Client: My target is a nuclear transport factor 2 family protein from Gammaproteobacteria, and my binder is an antibody Fv.

Target: MTSNNALIESFKCGYQDLLKTDCSQLDLFYAQDLLFKDPIHEIRGLVALEDYLINLSSELQECRFEYLDQLISDQAAYIKWVMHFRHPKLGSKLIDVRGVSHLKWTDKIDFHEDFYDMGAMLYEQVPLIGSVTQWLKQRLAN

Starting design: VH: QVQLVQSGAEVKKPGSSVKVSCKVSGGSFNRYYTNWVRQAPGQGLEWMGRIIARFGKINYAQKFQGRVTITADESTSTAYMELSSLRSEDTAVYYCARSWGIAALDIWGQGTMVTVSS VL: DIQMTQSPSSLSASVGDRVTITCQASQDIYDYLNWYQHKPGKAPNLLISDADTLETGVPSRFSGSGSGTHFTFTISSLQPEDIATYYCQHQVDGSSGTFGQGTKLEIK

The two are predicted to dock like this:
Amino acid sequence: MTSNNALIESFKCGYQDLLKTDCSQLDLFYAQDLLFKDPIHEIRGLVALEDYLINLSSELQECRFEYLDQLISDQAAYIKWVMHFRHPKLGSKLIDVRGVSHLKWTDKIDFHEDFYDMGAMLYEQVPLIGSVTQWLKQRLAN
Amino acid sequence: QVQLVQSGAEVKKPGSSVKVSCKVSGGSFNRYYTNWVRQAPGQGLEWMGRIIARFGKINYAQKFQGRVTITADESTSTAYMELSSLRSEDTAVYYCARSWGIAALDIWGQGTMVTVSS
Amino acid sequence: DIQMTQSPSSLSASVGDRVTITCQASQDIYDYLNWYQHKPGKAPNLLISDADTLETGVPSRFSGSGSGTHFTFTISSLQPEDIATYYCQHQVDGSSGTFGQGTKLEIK
Repeated sequence: MTSNNALIESFKCGYQDLLKTDCSQLDLFYAQDLLFKDPIHEIRGLVALEDYLINLSSELQECRFEYLDQLISDQAAYIKWVMHFRHPKLGSKLIDVRGVSHLKWTDKIDFHEDFYDMGAMLYEQVPLIGSVTQWLKQRLAN
Repeated sequence: QVQLVQSGAEVKKPGSSVKVSCKVSGGSFNRYYTNWVRQAPGQGLEWMGRIIARFGKINYAQKFQGRVTITADESTSTAYMELSSLRSEDTAVYYCARSWGIAALDIWGQGTMVTVSS
Repeated sequence: DIQMTQSPSSLSASVGDRVTITCQASQDIYDYLNWYQHKPGKAPNLLISDADTLETGVPSRFSGSGSGTHFTFTISSLQPEDIATYYCQHQVDGSSGTFGQGTKLEIK
């Protein structure tokens, strides 16, 4: 690896706008046998991840990542971001979800775990459930 | 090279149906949308709908909802568009075109002339 | 559905002129707007993707700009081979892909 920064910049560029991502080029920064995880998914292998991302992007009207901060070590990185997305079944409004990607690599990224606010992403967008979730968040913050 | 090859021209009577095929060669079929676009004489381009075979997802333009049926056969890498209850104003050149998600229509078929006349 | 309003509907200009065509979307489509050239007897040809990205092999006299709801397409110096109808288009709403009405370009 000529630079861990180059690998991470390739990753960030590939994900900056999910709807523009050519999933056939994800092997530029992902290993074929990568493990991808988030709060509700576990996906093994690049082909399965490509299918997941293609299907996800086909449901969205907008999905962009704003990168806020990062920590990069020799074989791991943490990237803090805000995801901006619209979904027609969620009212076609712009929704912001904060999260962190934890990446590991030997040569290419072979581990990717996302941590994000599921309440903001899913529960708060449902009319009745969202009101309860917001009320609870406000009470706990006080 | 990726190519989209469409079935040949058709002449149809009002009230009948037409089914146009679009075969994809030289690249992936099932992970791309196949879109259908038509142009009647003297008119602009008109998007009709699309299908992504891998996930069975189909979208129709509101104007054609109920008259158009879009299907795909992964084993032959072929998409189909069937337009029913044909009228003279359905006389047009019908194109297929591919897209990656919501990206541009980057590769187009050669077009299929459908003429609706008595 | 997100509607596209394209103007002008037709345009006549001289070789060497700067030509500008506009499209307006009824809702915010960010930069997901494409421009196509369509000549009689041929399939449409993609010129510009994502508002401003020139496709490979397309002459540099073609350009696009804009975001949100307002977009422009420009030919910096009109050539005789540019006679065609030009369309803007988006696919943002999964229930429609909408073309503008088209701009028929002719040479004086």

How does it sit?

Consultant: Every structure and outcome here is computed, and nothing is measured. Numbering is sequential along each chain, with HC and LC marking the binder's heavy and light chains.

The HC lies along an acidic target helix. HC Arg31 forms salt bridges with target Glu50 and Asp51, HC Arg54 with target Asp51, and HC Lys57 with target Glu59, while HC Phe55 rests on the helix. HC Trp100, HC Ile102 and LC Tyr32 meet a target loop around Leu19.

Client: What happens with HC isoleucine 52 to tryptophan, HC lysine 57 to glutamine and LC aspartate 31 to glutamate?

Consultant: That step is far inferior by the score, and yields no reliable pose. HC Ile52 only grazes target Ile54, so tryptophan may be too bulky there. Glutamine cannot keep the salt bridge to target Glu59, while LC position 31 stays acidic near target Asp17 and Lys20. The three effects cannot be separated.

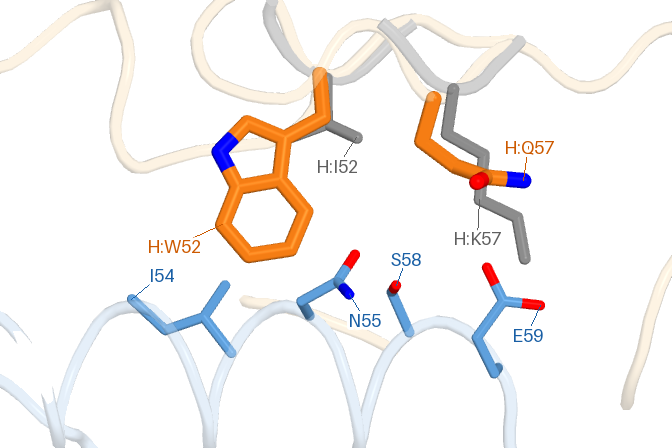
HC lysine 57 to glutamine and isoleucine 52 to tryptophan are overlaid on the earlier pose, with old side chains gray, new ones orange, and target Ile54, Asn55, Ser58 and Glu59 blue. Throughout, dashed lines are the polar contacts of just the one model drawn; the description keeps to bonds found in a majority of the models.

Client: And HC phenylalanine 55 to tyrosine?

Consultant: By the score it is far inferior, with no dependable placement. The original ring lies against target Asp51, Ile54 and Asn55, where an added hydroxyl may lack room or a hydrogen-bond partner.

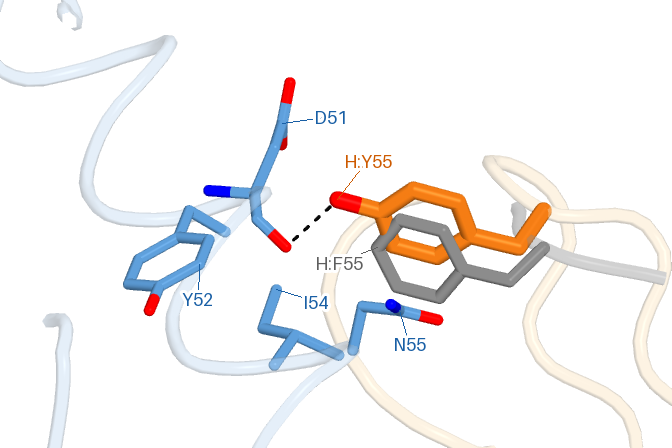
HC phenylalanine 55 to tyrosine appears beside target Asp51, Tyr52, Ile54 and Asn55.

Client: What about tyrosine 33 to phenylalanine, arginine 54 to tyrosine and aspartate 106 to glutamate, all in the HC?

Consultant: The combination is far inferior, and its pose is uncertain. Originally HC Tyr33 touches target Ser58, HC Arg54 pairs with target Asp51, and HC Asp106 has no consistent contact. Losing the charge pair is one plausible cause.

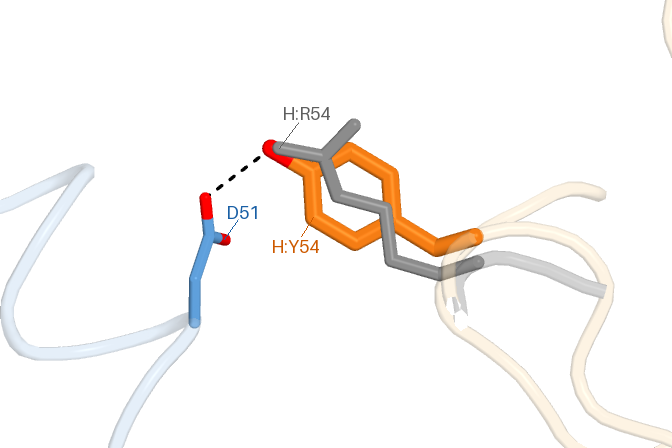
HC arginine 54 to tyrosine is shown with target Asp51.

Client: How do HC tyrosine 33 to valine, LC tyrosine 30 to leucine and LC tyrosine 32 to histidine fare?

Consultant: They score as far inferior, leaving no trustworthy pose. HC Tyr33 meets target Ser58, LC Tyr30 meets target Arg64, and LC Tyr32 hydrogen-bonds to target Asp17 while covering its neighbors Leu19 and Lys20. Shrinking all three probably sacrifices useful packing.

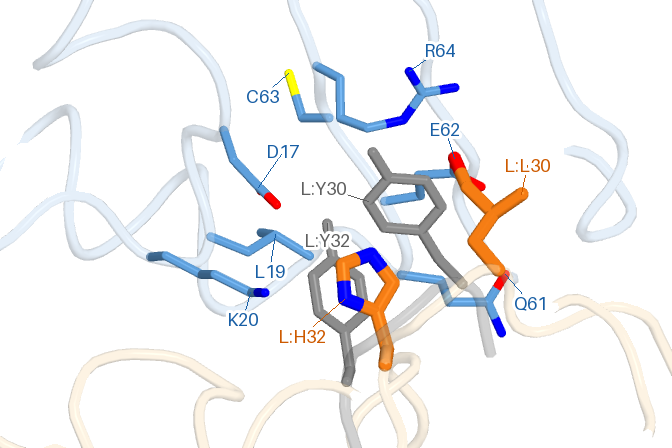
LC tyrosine 32 to histidine and tyrosine 30 to leucine are drawn near target Asp17, Leu19, Lys20 and Arg64.

Client: Suppose the LC takes aspartate 28 to glycine, aspartate 31 to threonine and tyrosine 32 to histidine?

Consultant: The result is far inferior by the score and cannot be placed reliably. The two aspartates pair with target Arg86 and Lys20 respectively, and neutral replacements cannot form those salt bridges. Histidine may also fall short of target Asp17, though no step tests it alone.

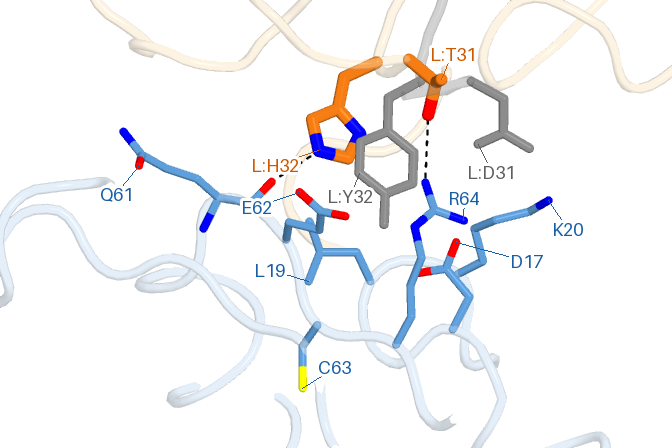
LC tyrosine 32 to histidine and aspartate 31 to threonine appear with target Asp17, Leu19 and Lys20.

Client: What does HC isoleucine 102 to alanine do?

Consultant: It is inferior, so the starting design remains the running best. Isoleucine leans on target Leu19, and a lone methyl presumably offers less hydrophobic contact, but the new pose is too uncertain to tell.

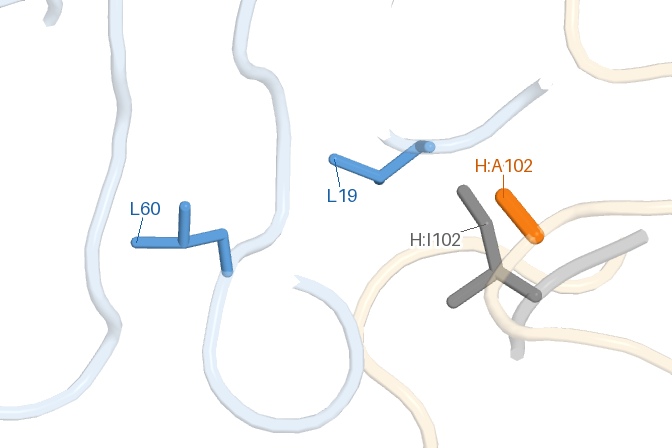
HC isoleucine 102 to alanine is shown near target Leu19 and Leu60.

Client: And HC isoleucine 102 to alanine together with HC alanine 104 to glycine and LC aspartate 93 to asparagine?

Consultant: This is far superior by the score, and all three mutations enter the running best. HC Ala102 keeps contact with target Leu19 and adds a hydrogen bond between their backbones. Where LC Asp93 only brushes target Gln61, asparagine sits against target Ser58 and bonds to its backbone. HC position 104 has no lasting contact either way. Some packing disappears: HC Tyr33 with target Ser58, HC Lys57 with target Glu59, and HC Trp100 with target Cys23.

A neutral hydrogen-bond donor may suit this acidic region, and glycine may let the binder's loop settle. Since HC Ala102 alone is inferior, the gain appears to need at least one companion mutation.

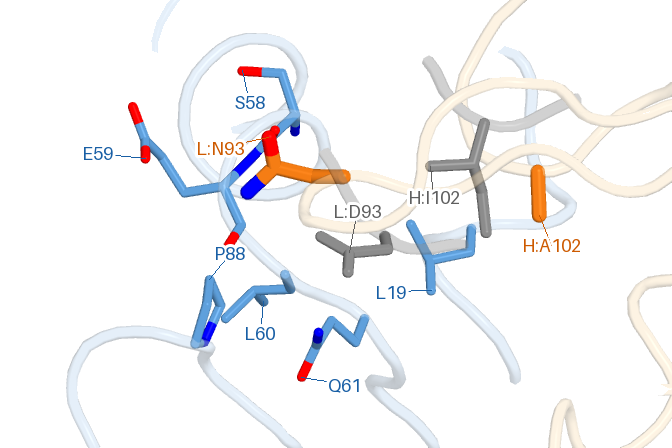
LC aspartate 93 to asparagine and HC isoleucine 102 to alanine are drawn with target Leu19, Ser58, Glu59 and Gln61.

Client: How about HC tryptophan 100 to leucine?

Consultant: The score rates it inferior to the running best. Both side chains touch target Asp22, but HC Lys57 loses a hydrogen bond to the backbone of target Asn55. The broad ring may help hold the binder's orientation.

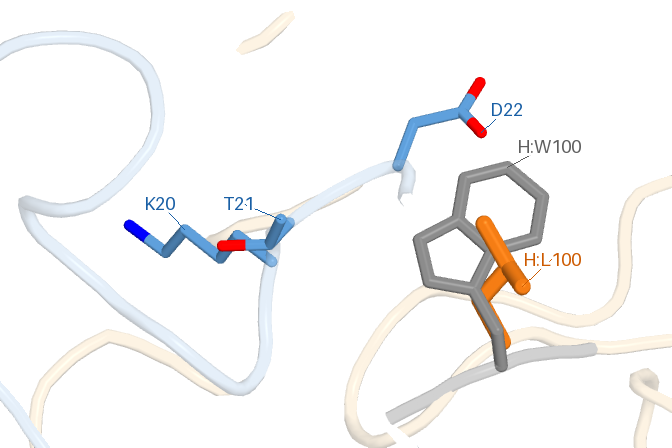
HC tryptophan 100 to leucine appears beside target Lys20, Thr21 and Asp22.

Client: What comes of HC phenylalanine 55 to asparagine?

Consultant: An inferior design. Ring packing against target Asp51, Ile54 and Asn55 gives way to glancing contacts. HC Arg31 loses its links to target Asp51 and the Val47 backbone, and HC Lys57 its bond to target Asn55. A small polar group seems unable to seat this loop as well.

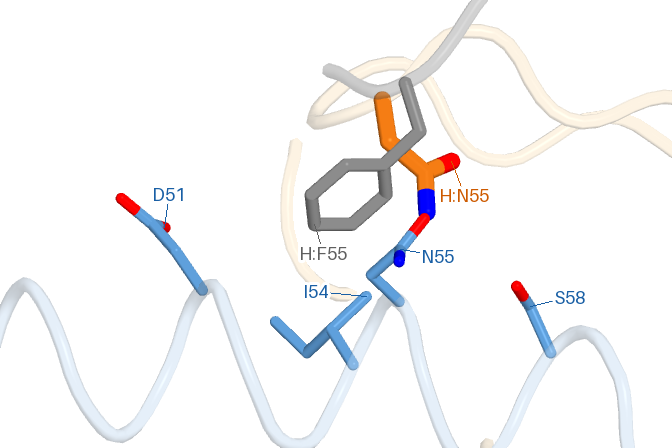
HC phenylalanine 55 to asparagine is shown with target Asp51, Ile54, Asn55 and Ser58.

Client: Consider HC arginine 54 to glycine, HC alanine 102 to leucine and LC glycine 94 to serine.

Consultant: That set is far inferior by the score, without a credible pose. Removing the arginine forfeits a salt bridge to target Asp51, and leucine might crowd the backbone bond to target Leu19. LC Gly94 has no regular contact, though replacing it could alter the loop. Any of them may contribute.

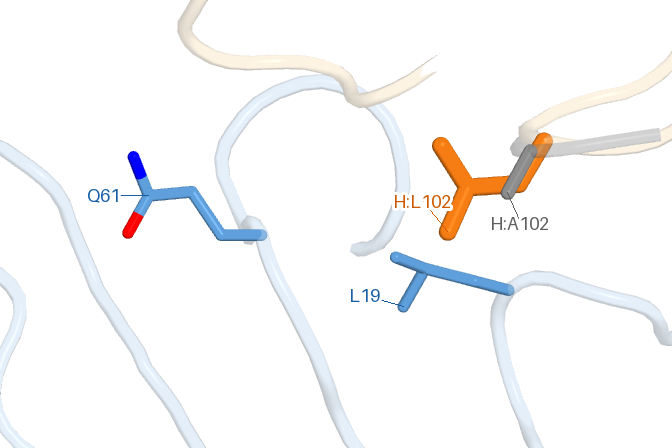
HC alanine 102 to leucine is drawn near target Leu19 and Gln61.

Client: What does HC phenylalanine 55 to tyrosine do in the current running best?

Consultant: Here too it is far inferior. Tyrosine still meets target Asp51 and Ile54 but no longer Asn55, and HC Arg31 loses its hold on target Val47, Asp51 and Ile54. One hydroxyl apparently disturbs the neighboring network.

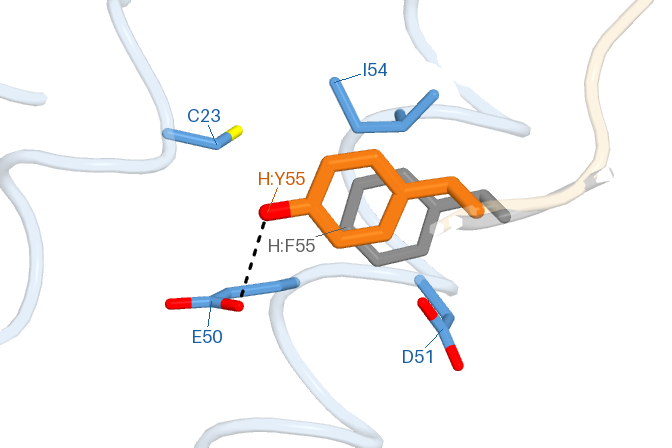
HC phenylalanine 55 to tyrosine appears with target Cys23, Glu50, Asp51 and Ile54, the old binder overlaid on the new pose.

Client: And HC isoleucine 52 to valine?

Consultant: Valine proves far inferior by the score. The faint contact with target Ile54 vanishes, as do the bonds from HC Arg31 and HC Lys57 to the target backbone. The shorter side chain may leave a gap.

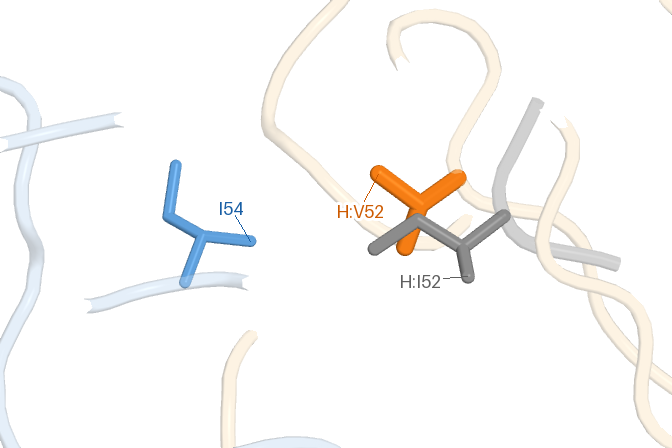
HC isoleucine 52 to valine is shown beside target Ile54.

Client: And HC isoleucine 52 to leucine?

Consultant: Leucine is superior and joins the running best. It nestles against target Ile54, which isoleucine hardly reaches. The two are the same size, so branching farther from the backbone probably makes the difference.

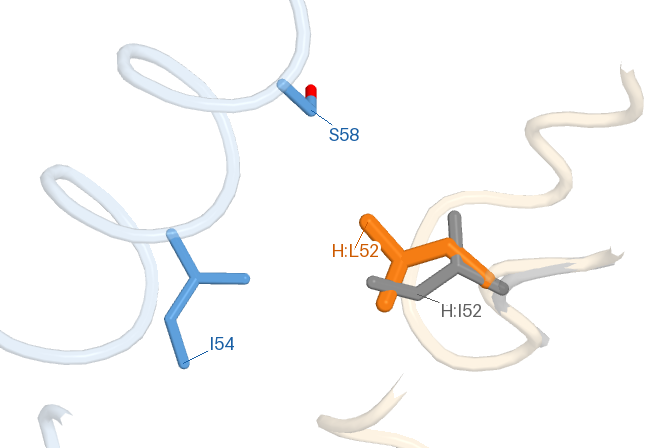
HC isoleucine 52 to leucine is shown beside target Ile54 and Ser58.

Client: What about LC glutamate 55 to glutamine?

Consultant: By the score it is superior, and it is carried forward. Neither residue steadily touches the target, and HC Lys57 loses its bond to the backbone of target Asn55, so contacts do not explain the gain. Less negative charge facing an acidic target might help.

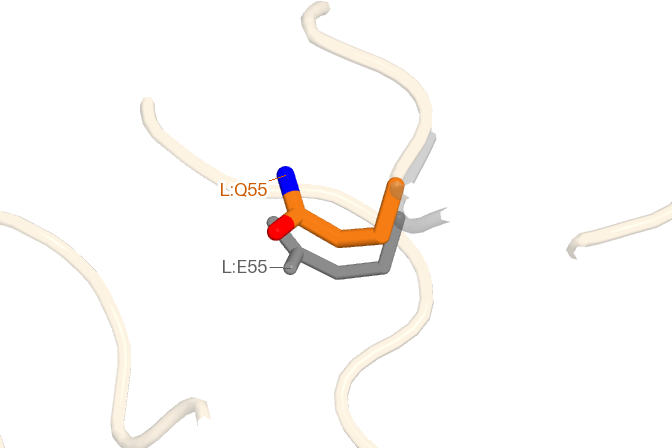
LC glutamate 55 to glutamine appears with no target residue near enough to draw.

Client: How do HC glycine 101 to leucine, LC tyrosine 32 to isoleucine and LC asparagine 93 to aspartate compare?

Consultant: They are far inferior to the running best, and the pose moves. HC Leu101 reaches target Leu19, Ser57 and Ser58, where glycine only skims the first, and HC Trp100 and HC Lys57 gain contacts. But LC Ile32 trades tyrosine's hydrogen bond and broad packing for target Gln61, LC Asp93 gives up the bonds to the target Ser57 and Ser58 backbone, and HC Tyr32 leaves target Asp22 and Ser24. The losses seem to outweigh the gains, with no single mutation isolated.

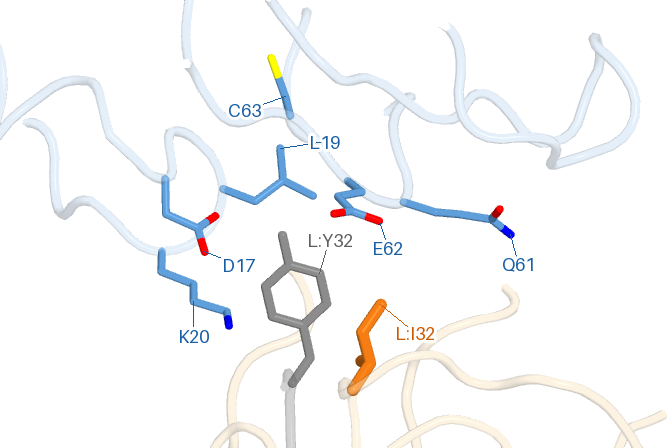
LC tyrosine 32 to isoleucine is drawn with target Asp17, Leu19, Lys20, Gln61 and Glu62.

Client: Which design is best overall?

Consultant: This one: VH: QVQLVQSGAEVKKPGSSVKVSCKVSGGSFNRYYTNWVRQAPGQGLEWMGRILARFGKINYAQKFQGRVTITADESTSTAYMELSSLRSEDTAVYYCARSWGAAGLDIWGQGTMVTVSS VL: DIQMTQSPSSLSASVGDRVTITCQASQDIYDYLNWYQHKPGKAPNLLISDADTLQTGVPSRFSGSGSGTHFTFTISSLQPEDIATYYCQHQVNGSSGTFGQGTKLEIK

It carries HC Leu52, Ala102 and Gly104 with LC Gln55 and Asn93. It is far superior to the start by the score, and its predicted interface is confident.

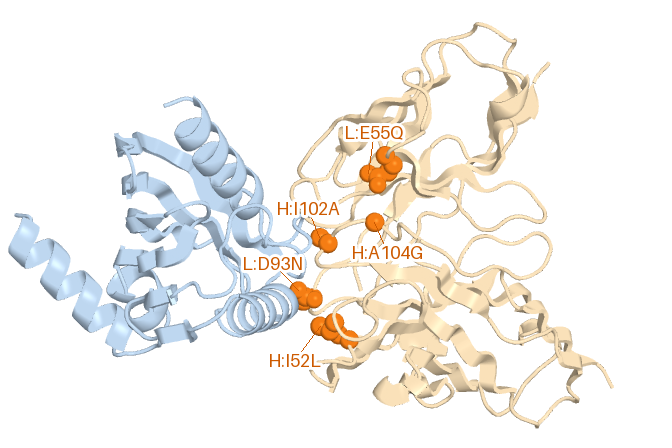
The whole final complex shows the target pale blue, the binder pale orange and the mutated side chains as orange spheres.

Client: So what does this target want?

Consultant: Along the target helix, the predictions favor positive side chains at HC 31, 54 and 57, facing target Glu50, Asp51 and Glu59. They favor HC Leu52 and Phe55 as nonpolar cover for target Ile54, and a neutral amide at LC 93 for the backbone of target Ser57 and Ser58.

At the target loop, they favor aromatic rings at LC 32, HC 32 and HC 100, an acid at LC 31 for target Lys20, and a small HC Ala102 against target Leu19, when accompanied by HC Gly104 and LC Asn93. Outside the contacts, LC Gln55 is preferred to glutamate.

They argue against tyrosine or asparagine at HC 55, valine at HC 52 and leucine at HC 100. Replacing HC Arg54 or LC Tyr32 also looks risky, though that evidence comes only from combined mutations.